Q: The target is a hemerythrin-like metal-binding domain protein from Burkholderiales: MAANSEENFTWSDRFLIGHEAMDATHREFVDIVGAMLSAPDRELGRLLDTFADHAERHFEEERKSMLATDFPAAQCHIDEHSAVLASVHEVRALMAAGGNEATCRALARELSRWFSGHADYMDASLAQWLVKKRTGGIPVVLRRSKSPDAPVEPAQH

The starting minibinder is: MDDDDDDFFVRRIIKRFEDLMERTLRRYVEFFEKLPEEASGDDEDVEFFEEEFKAVKRALKRYLR

Predicted structure:
């Protein structure tokens, strides 16, 4: 699709999936990768380090959630996350040795493609799956769906 | 000979992501094809994953073009 060549990789509400923790993670992903795509060379190493720290933490959290709930596509997700991190770590090592800005920009471009087409589907489905499994398909959702104080779980404050 | 290192790593990253995306989409199709066998007692799980399957299938077609 050539129409997207003119648009930057920037956050919009179209990425929201309704899961607070994942939406925050997705916003950070988009913000960091978007910054890498347009940053001057001297910022790339720092941005890549920031991305790696965020990705490691969030992929591990998703891995635990998928395994705890027997998410049927968990193995596929875990393998994909591991491969992405392996590429991130390889480029970090190259950047730490000096140079390789072109490789880092290639990584950022591939990350944007990966997120835009694949992570968005998989993470949205995972979020909905986690809600379903946590509530056990509770039939009372309608009665409490619009109240911020819905008492399915009382506020933990 | 050493001039090729930067081009090598750029191509390696691009290739790894291409292989990753195709492999993930193929594995997702396999997962969905097996879902009716494993989820025989809950049609809501099957319907839930049908929408994801349509999206994955669409992404695979776009990627292969």
């Amino acid at each position: 699709m050539a129409a997207n060549s003119e648009e930057n990789f920037t956050w919009s509400d179209r990425f929201l999936i309704g899961h607070e923790a994942m939406d925050a993670t997705h916003r950070e992903f988009v913000d960091i990768v978007g910054a890498m795509l347009s940053a001057p060379d001297r910022e790339l190493g720092r941005l890549l380090d920031t991305f790696a720290d965020h990705a490691e933490r969030h992929f591990e959290e998703e891995r635990k959630s998928m395994l705890a709930t027997d998410f049927p596509a968990a193995q596929c997700h875990i393998d994909e996350h591991s491969a992405v991190l392996a590429s991130v770590h390889e480029v970090r090592a190259l950047m730490a040795a000096g140079g390789n800005e072109a490789t880092c920009r290639a990584l950022a471009r591939e990350l944007s493609r990966w997120f835009s087409g694949h992570a968005d589907y998989m993470d949205a489905s995972l979020a909905q799956w986690l809600v379903k499994k946590r509530t056990g398909g509770i039939p009372v959702v309608l009665r409490r769906s619009k109240s911020p104080d819905a008492p399915v779980e009382p506020a933990q404050h | 000979m050493d001039d090729d290192d930067d081009d090598f790593f750029v191509r390696r990253i691009i290739k790894r992501f291409e292989d990753l995306m195709e492999r993930t989409l193929r594995r997702y199709v396999e997962f969905f094809e097996k879902l009716p066998e494993e989820a025989s007692g809950d049609d809501e799980d099957v319907e839930f994953f049908e929408e994801e399957f349509k999206a994955v299938k669409r992404a695979l077609k776009r990627y292969l073009r």

Where do they meet?

A: The binder's first helix lies along a mostly helical target surface, from Leu94 and Thr103 past Trp114 and Met122 to Pro72. Its second helix meets target Tyr121, Ser125, Trp129 and Lys132. Every structure and binding outcome here comes from computation, not experiment.

Q: The first round is Arg12→Met/Glu52→Asp. Binder Arg12 forms a salt bridge with target Glu90, and Glu52 hydrogen-bonds to target Ser125. What happens?

A: Predicted affinity holds steady. Met12 only grazes Glu90, and the shorter Asp52 touches Ser125 without the hydrogen bond, so neither polar link seems essential. The start remains the parent sequence, the best design so far.

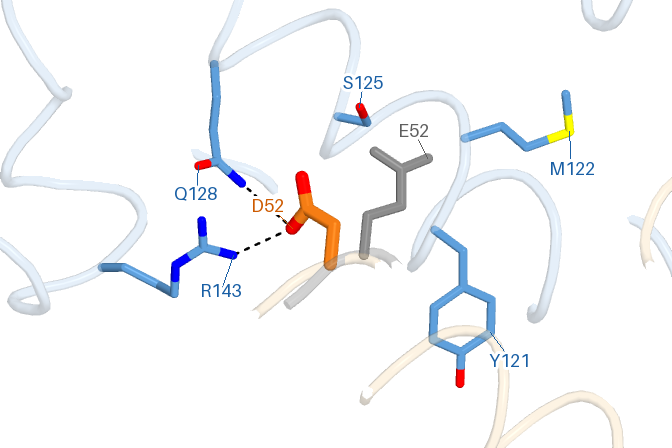
Glu52→Asp near target Ser125 and Gln128, with the old side chain gray, the new one orange and target residues blue. The close-ups each come from a single predicted structure, whose polar contacts are dashed; a bond that most other predictions lack is treated as absent in the text.

Q: What about Ile14→Arg/Phe31→Ile? Ile14 rests on target Glu110, and Phe31 on target Pro72 and Ala73.

A: The modelled interface improves, and both mutations enter the parent sequence. Each keeps its partners, while binder Arg62 gains a hydrogen bond to target Tyr121. Arginine may suit an acidic neighbor, but either mutation could be responsible.

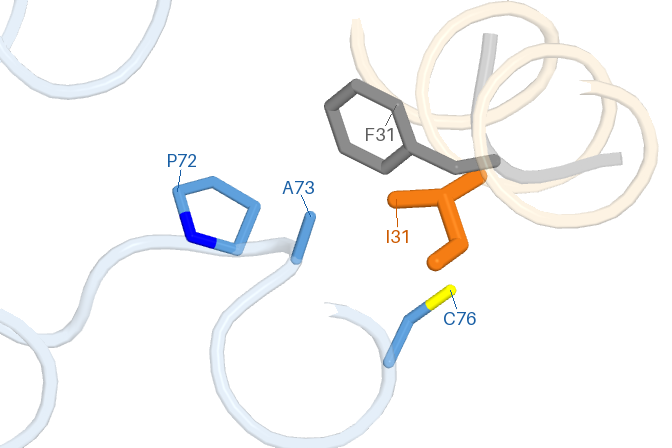
Phe31→Ile beside target Pro72, Ala73 and Cys76.

Q: Next is Arg14→Asn/Glu47→Tyr/Arg62→His. Arg14 touches target Glu110, Arg62 bonds to target Tyr121, and Glu47 has no stable partner.

A: The predicted effect is neutral, so none is kept. Asn14 just brushes target Ala106 and Glu110, while Tyr47 and His62 make no lasting contact. Both arginines look dispensable.

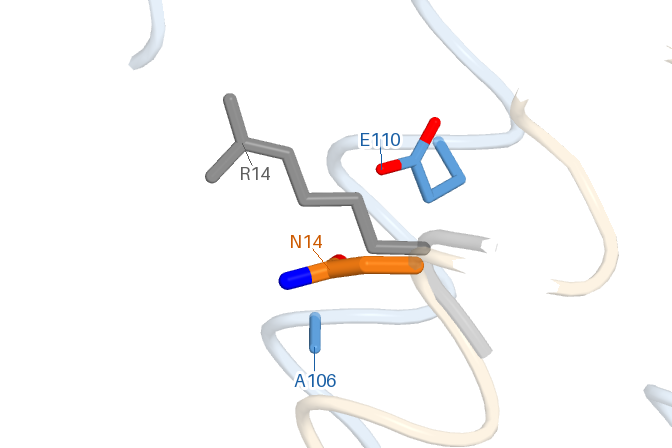
Arg14→Asn near target Ala106 and Glu110.

Q: And Phe9→Val, where the ring lies against target Leu94 and Thr103?

A: The design is predicted to bind about as tightly, and Phe9 stays. Valine scarcely reaches either residue, suggesting that this end of the helix can spare some packing.

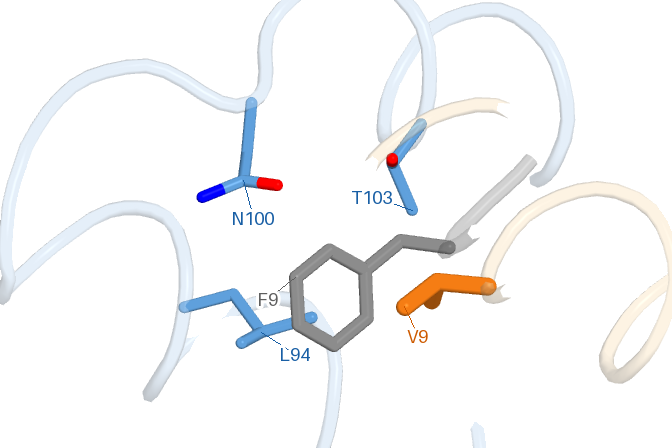
Phe9→Val near target Leu94, Asn100 and Thr103.

Q: What does Gly41→Asp do, at a loop position with no regular target contact?

A: The modelled interface is essentially unchanged. Aspartate finds no partner either, and is not retained.

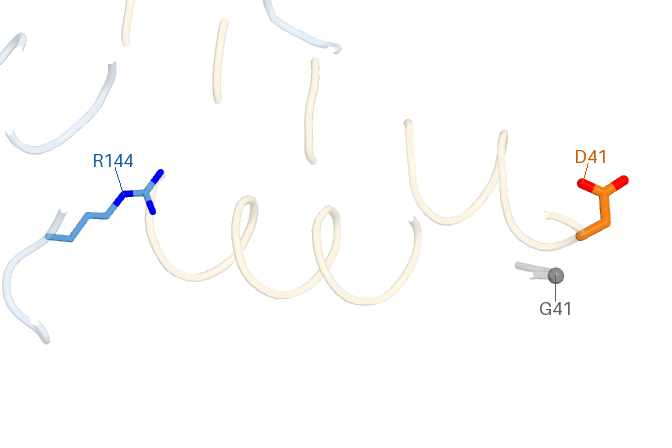
Gly41→Asp with target Arg144.

Q: Then Leu25→Gln/Phe49→Leu? Leu25 skims target Tyr121, and Phe49 sits against target Pro72 and Trp129.

A: Predicted affinity stays level, as does the parent sequence. Gln25 hydrogen-bonds to Tyr121 and Leu49 keeps both nonpolar contacts, but binder Glu52 loses target Ser125. Gains and losses may cancel.

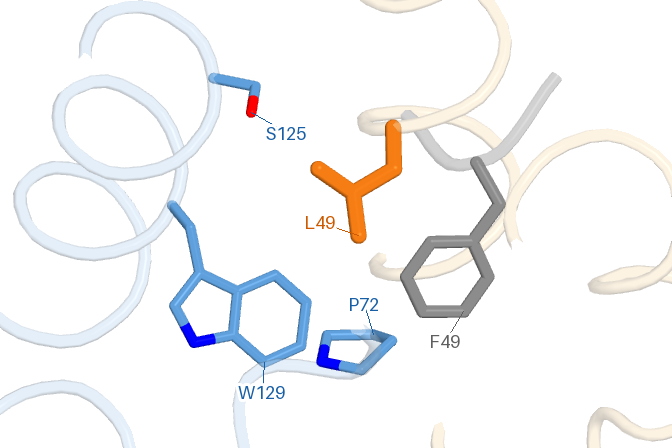
Phe49→Leu near target Pro72, Ser125 and Trp129.

Q: How does Asp43→Ser fare? This loop residue has no settled contact with the target.

A: By the model, binding is about as likely as before. Serine also stays unengaged, which probably explains the indifference, and Asp43 remains.

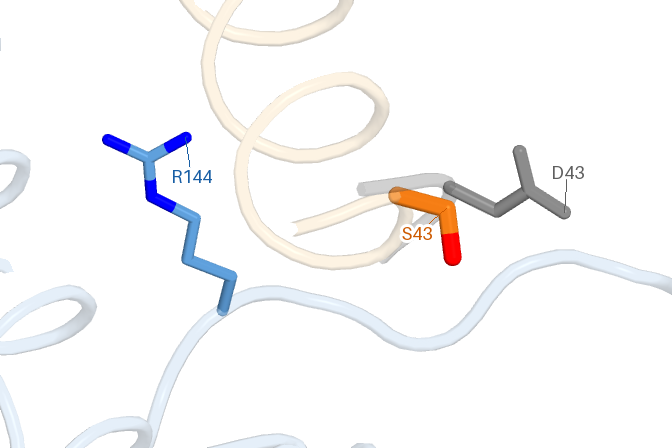
Asp43→Ser with target Arg144.

Q: Consider Thr24→Leu/Asp42→Tyr. Thr24 touches target Cys76, Glu80 and Met122 and hydrogen-bonds to Glu80; Asp42 has no steady partner.

A: The predicted effect is negative, and the pair is dropped. Leu24 loses Met122 and the hydrogen bond, and binder Tyr28 loses its bond to target His77. Tyr42 remains unengaged. Leucine may be too bulky here, though its effect is not isolated.

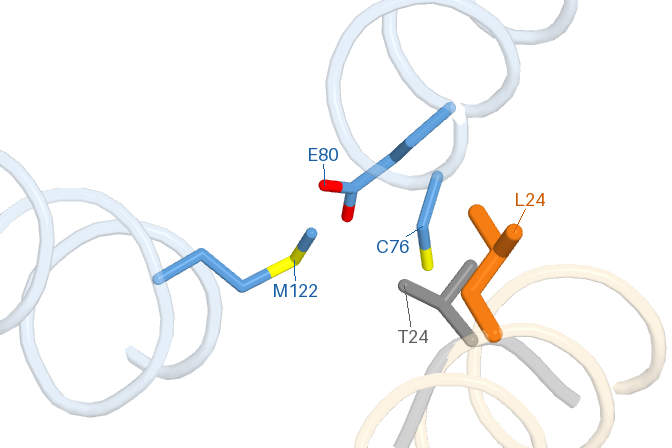
Thr24→Leu among target Cys76, Glu80 and Met122.

Q: What of Met21→Tyr? The methionine contacts target Trp114, Gly117, His118 and Met122.

A: This design is predicted to bind more tightly and becomes the parent sequence. Tyr21 lies against Gly117 and Met122 and hydrogen-bonds to the Gly117 backbone. Glycine has no side chain, which likely leaves room for a ring. Binder Leu25, Tyr28 and Glu52 also engage target Tyr121, while Arg62 lets go.

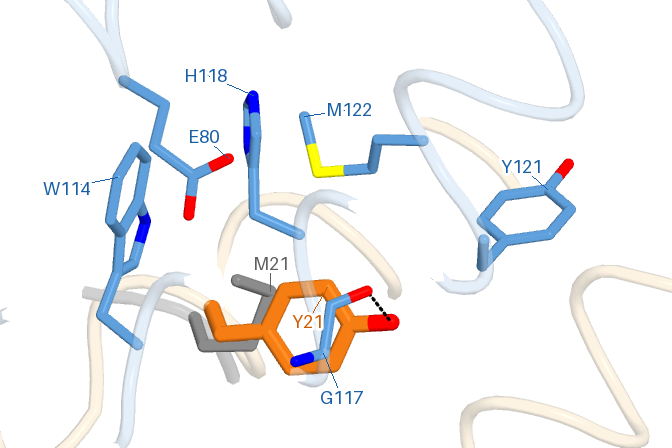
Met21→Tyr near target Trp114, Gly117, His118 and Met122.

Q: Now Arg16→Gln/Leu25→Phe/Ala59→Lys. Arg16 hydrogen-bonds to target Ser87 and forms a salt bridge with target Glu90; Leu25 and Ala59 touch target Tyr121.

A: The modelled interface deteriorates sharply, so all are discarded. Gln16 bonds to both partners but cannot form the salt bridge. Lys59 keeps Tyr121, whereas Phe25 leaves it, and binder Tyr21 moves from target Gly117 and Met122 toward Arg113 and Trp114. Lost charge pairing or crowding of Tyr21 could be the cause.

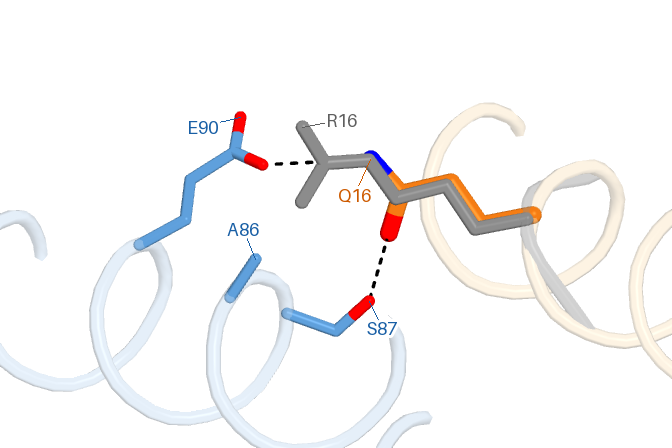
Arg16→Gln near target Ala86, Ser87 and Glu90.

Q: What follows from Glu44→Pro/Phe49→Tyr/Val56→Phe? On the target, Glu44 grazes Lys132, Phe49 contacts Pro72 and Trp129, and Val56 contacts Tyr121.

A: Predicted affinity increases, and all three join the parent sequence. The Pro44 backbone hydrogen-bonds to Lys132, Tyr49 keeps only Pro72, and Phe56 spreads across target Tyr121, Met122 and Ser125. Wider packing or a stiffer loop may help, but the credit cannot be divided. Binder Tyr21 loses its bond to the target backbone, so that bond seems optional.

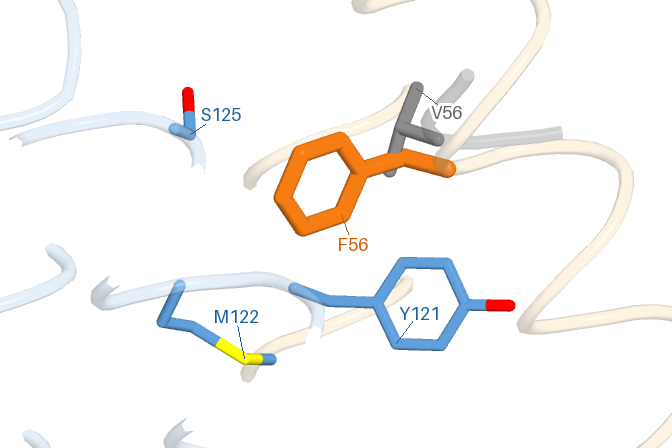
Val56→Phe against target Tyr121, Met122 and Ser125.

Q: And Arg27→Ser? Arg27 lies along target Cys76 and Asp79, forming a salt bridge with the latter.

A: There is little predicted effect, and Arg27 stays. Serine retains only Cys76. The salt bridge apparently adds little, as is common where water competes for the charges.

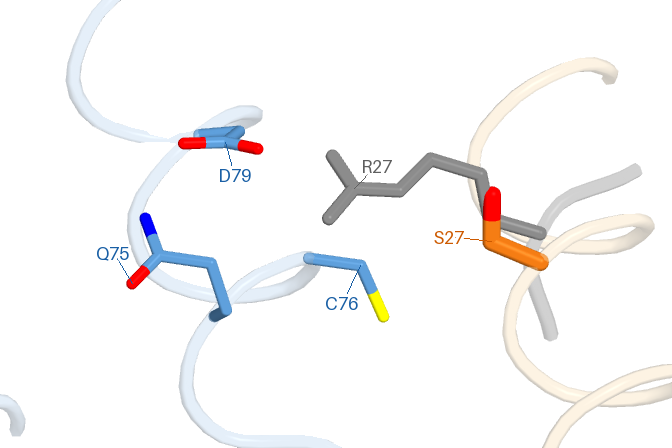
Arg27→Ser near target Gln75, Cys76 and Asp79.

Q: What about Phe9→Ser/Ile31→Met/Leu35→Tyr? On the target, Phe9 covers Leu94 and Thr103, Ile31 meets Pro72, Ala73 and Cys76, and Leu35 meets Pro72.

A: The model finds this design far less likely to bind, and it is set aside. Ser9 keeps only Thr103, while Met31 and Tyr35 lose steady contact. Since valine is tolerated at position 9, uncovering the Pro72 patch is a plausible cause, though polar serine may contribute.

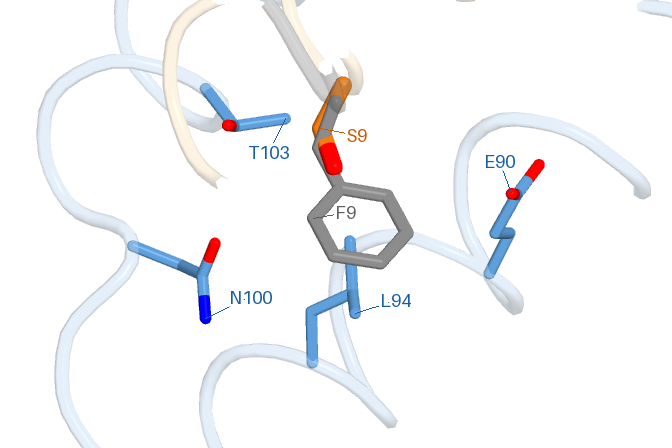
Phe9→Ser near target Leu94, Asn100 and Thr103.

Q: Take Phe17→Leu/Thr24→Val/Tyr28→Glu. Phe17 nestles among target Val84, Leu107, Glu110, Leu111 and Trp114. Thr24 touches target Glu80 and Met122. Tyr28 contacts target Ala73, Cys76 and Met122 and hydrogen-bonds to His77.

A: Predicted affinity decreases, leaving the parent sequence in place. Leu17 reaches only Val84, Val24 only Met122, and Glu28 hardly meets its former partners. Removing two rings probably leaves hydrophobic surface poorly covered.

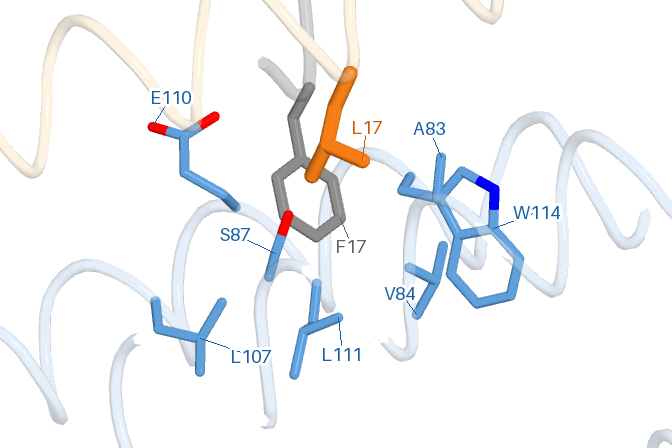
Phe17→Leu among target Val84, Leu107, Leu111 and Trp114.

Q: How about Tyr28→Gln/Asp42→Gln? Tyr28 has those same partners, and Asp42 still has none.

A: The predicted effect is strongly negative, and neither is kept. Gln28 holds only target Cys76, losing the His77 bond, and Gln42 makes no stable contact. The missing ring is the likelier cause, although an effect on the loop cannot be excluded.

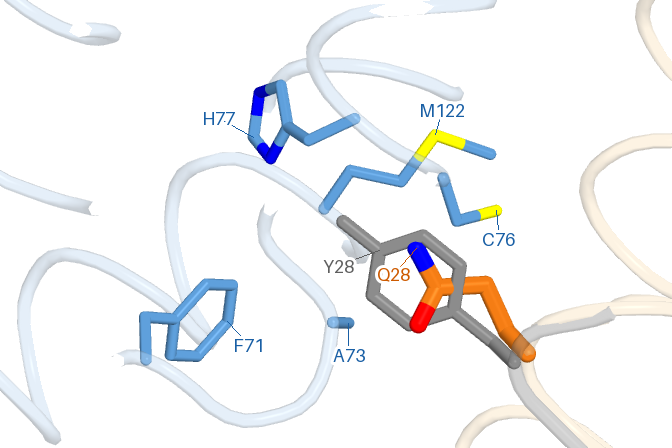
Tyr28→Gln near target Ala73, Cys76, His77 and Met122.

Q: Next, Phe17→Arg/Leu20→Tyr/Leu35→Ile. Phe17 fills the pocket by target Trp114, Leu20 touches target Glu80 and Ala83, and Leu35 touches target Pro72.

A: This variant is predicted to bind much more weakly and is dropped. The binder shifts position: Arg17 keeps only Trp114, Tyr20 meets target Cys76, Glu80 and Met122, and Ile35 loses contact. A charged side chain probably suits the largely nonpolar pocket poorly, but the other mutations may share the cost.

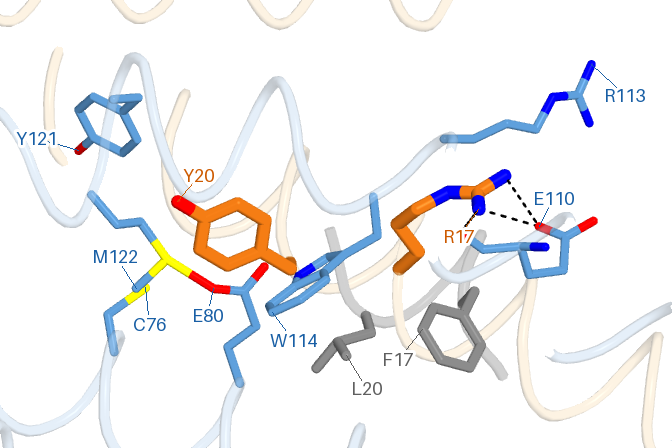
Phe17→Arg/Leu20→Tyr near target Cys76, Glu80, Trp114 and Met122.

Q: And Pro44→Ser/Tyr49→Glu? The Pro44 backbone bonds to target Lys132, and Tyr49 rests on target Pro72.

A: Predicted affinity decreases steeply, so the parent sequence stands. Neither new residue holds a contact, and the binder settles differently. Phenylalanine, leucine and tyrosine all reach Pro72 from position 49, suggesting a need for nonpolar surface that glutamate lacks. A looser loop may also matter.

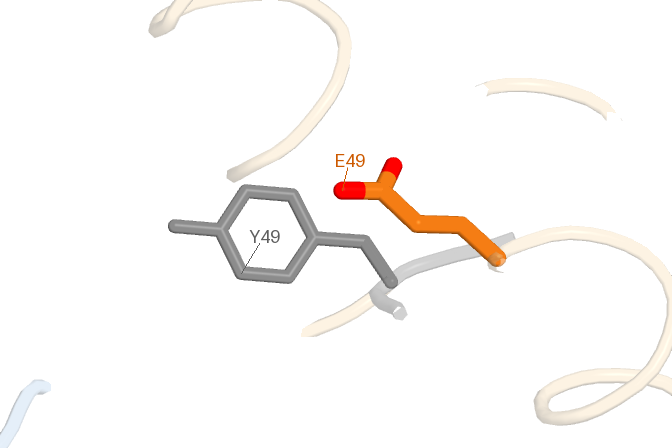
Tyr49→Glu, with the old binder laid onto the new pose and no target residue close enough to draw.

Q: What does Phe9→Leu/Tyr28→His/Ser40→Tyr bring? Phe9 contacts target Leu94 and Thr103, Tyr28 spans target Ala73, Cys76, His77 and Met122, and Ser40 has no regular partner.

A: The modelled interface deteriorates greatly, and none carries forward. The binder moves, with Leu9 keeping Leu94 and Tyr40 reaching target Lys132. His28 retains Ala73 and Met122 but bonds to target Ser125 instead of His77. A smaller ring may not replace tyrosine, though Tyr40 could also drive the shift.

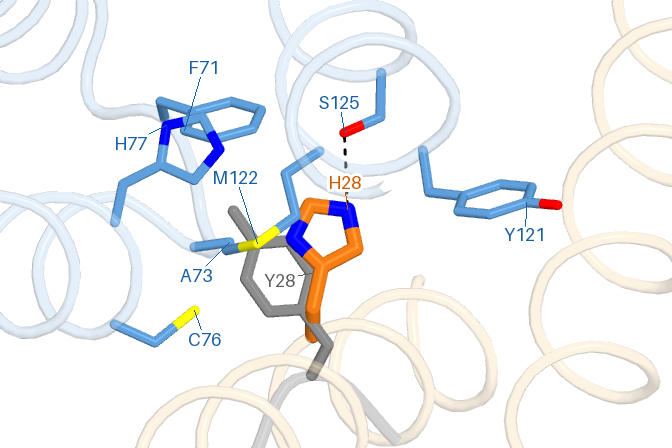
Tyr28→His near target Ala73, His77, Met122 and Ser125.

Q: What about Phe48→Leu/Phe56→Leu? Phe48 lies against target Gln128, Trp129 and Lys132, and Phe56 against target Tyr121, Met122 and Ser125.

A: Binding becomes far less likely, by the model, and both phenylalanines stay. Leu48 loses Trp129, Leu56 keeps only Tyr121, and binder Asp45 loses its salt bridge to target Lys133. Leucine seems too small to cover these surfaces, though the two positions cannot be separated.

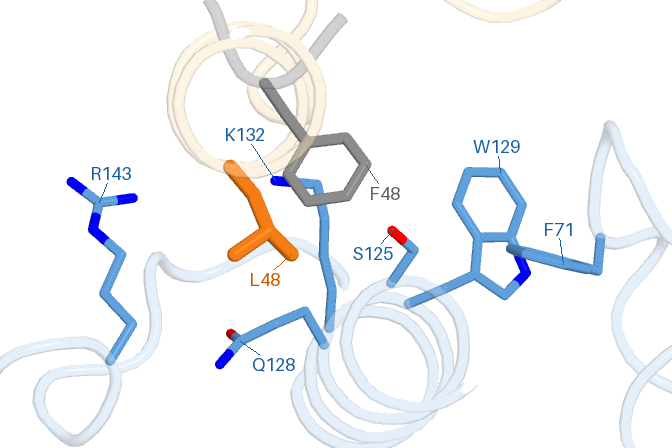
Phe48→Leu near target Gln128, Trp129 and Lys132.

Q: Which design is best overall?

A: The one carrying Ile14→Arg/Met21→Tyr/Phe31→Ile/Glu44→Pro/Phe49→Tyr/Val56→Phe. It is predicted to bind much more tightly than the start, with a confidently modelled interface: MDDDDDDFFVRRIRKRFEDLYERTLRRYVEIFEKLPEEASGDDPDVEFYEEEFKAFKRALKRYLR

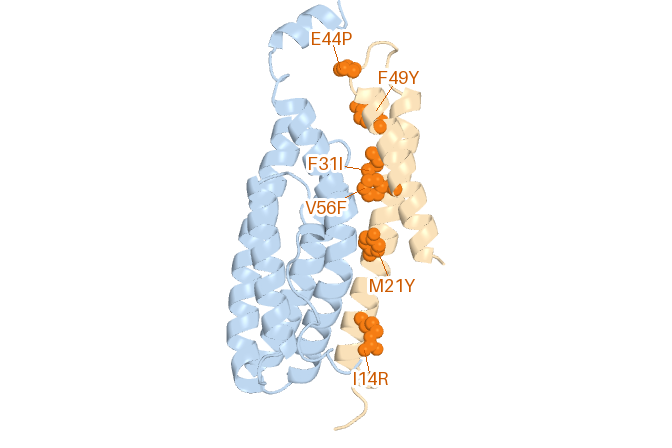
The final complex, target pale blue and binder pale orange, with side chains that differ from the start as orange spheres.

Q: What does this target want from a binder?

A: The predictions favor broad aromatic packing. On the first helix, that means Phe17 in the pocket by target Trp114, Tyr21 over target Gly117 and Met122, and Tyr28 beside target His77. On the second, it means Phe48 on target Trp129 and Phe56 across target Tyr121 and Met122. Only Tyr21 is supported by a mutation made alone; the others rest on combined changes.

The predictions also favor nonpolar surface at binder positions 31, 35 and 49 around target Pro72, a small threonine at 24, and Pro44 by target Lys132. Binder Arg16, paired with target Glu90, may be worth keeping, whereas the salt bridges from Arg12 and Arg27 seem expendable, and loop positions 41 and 43 tolerate the changes tried. The main things to avoid are smaller or charged replacements for the central rings, especially Tyr28, and mutations that uncover target Pro72.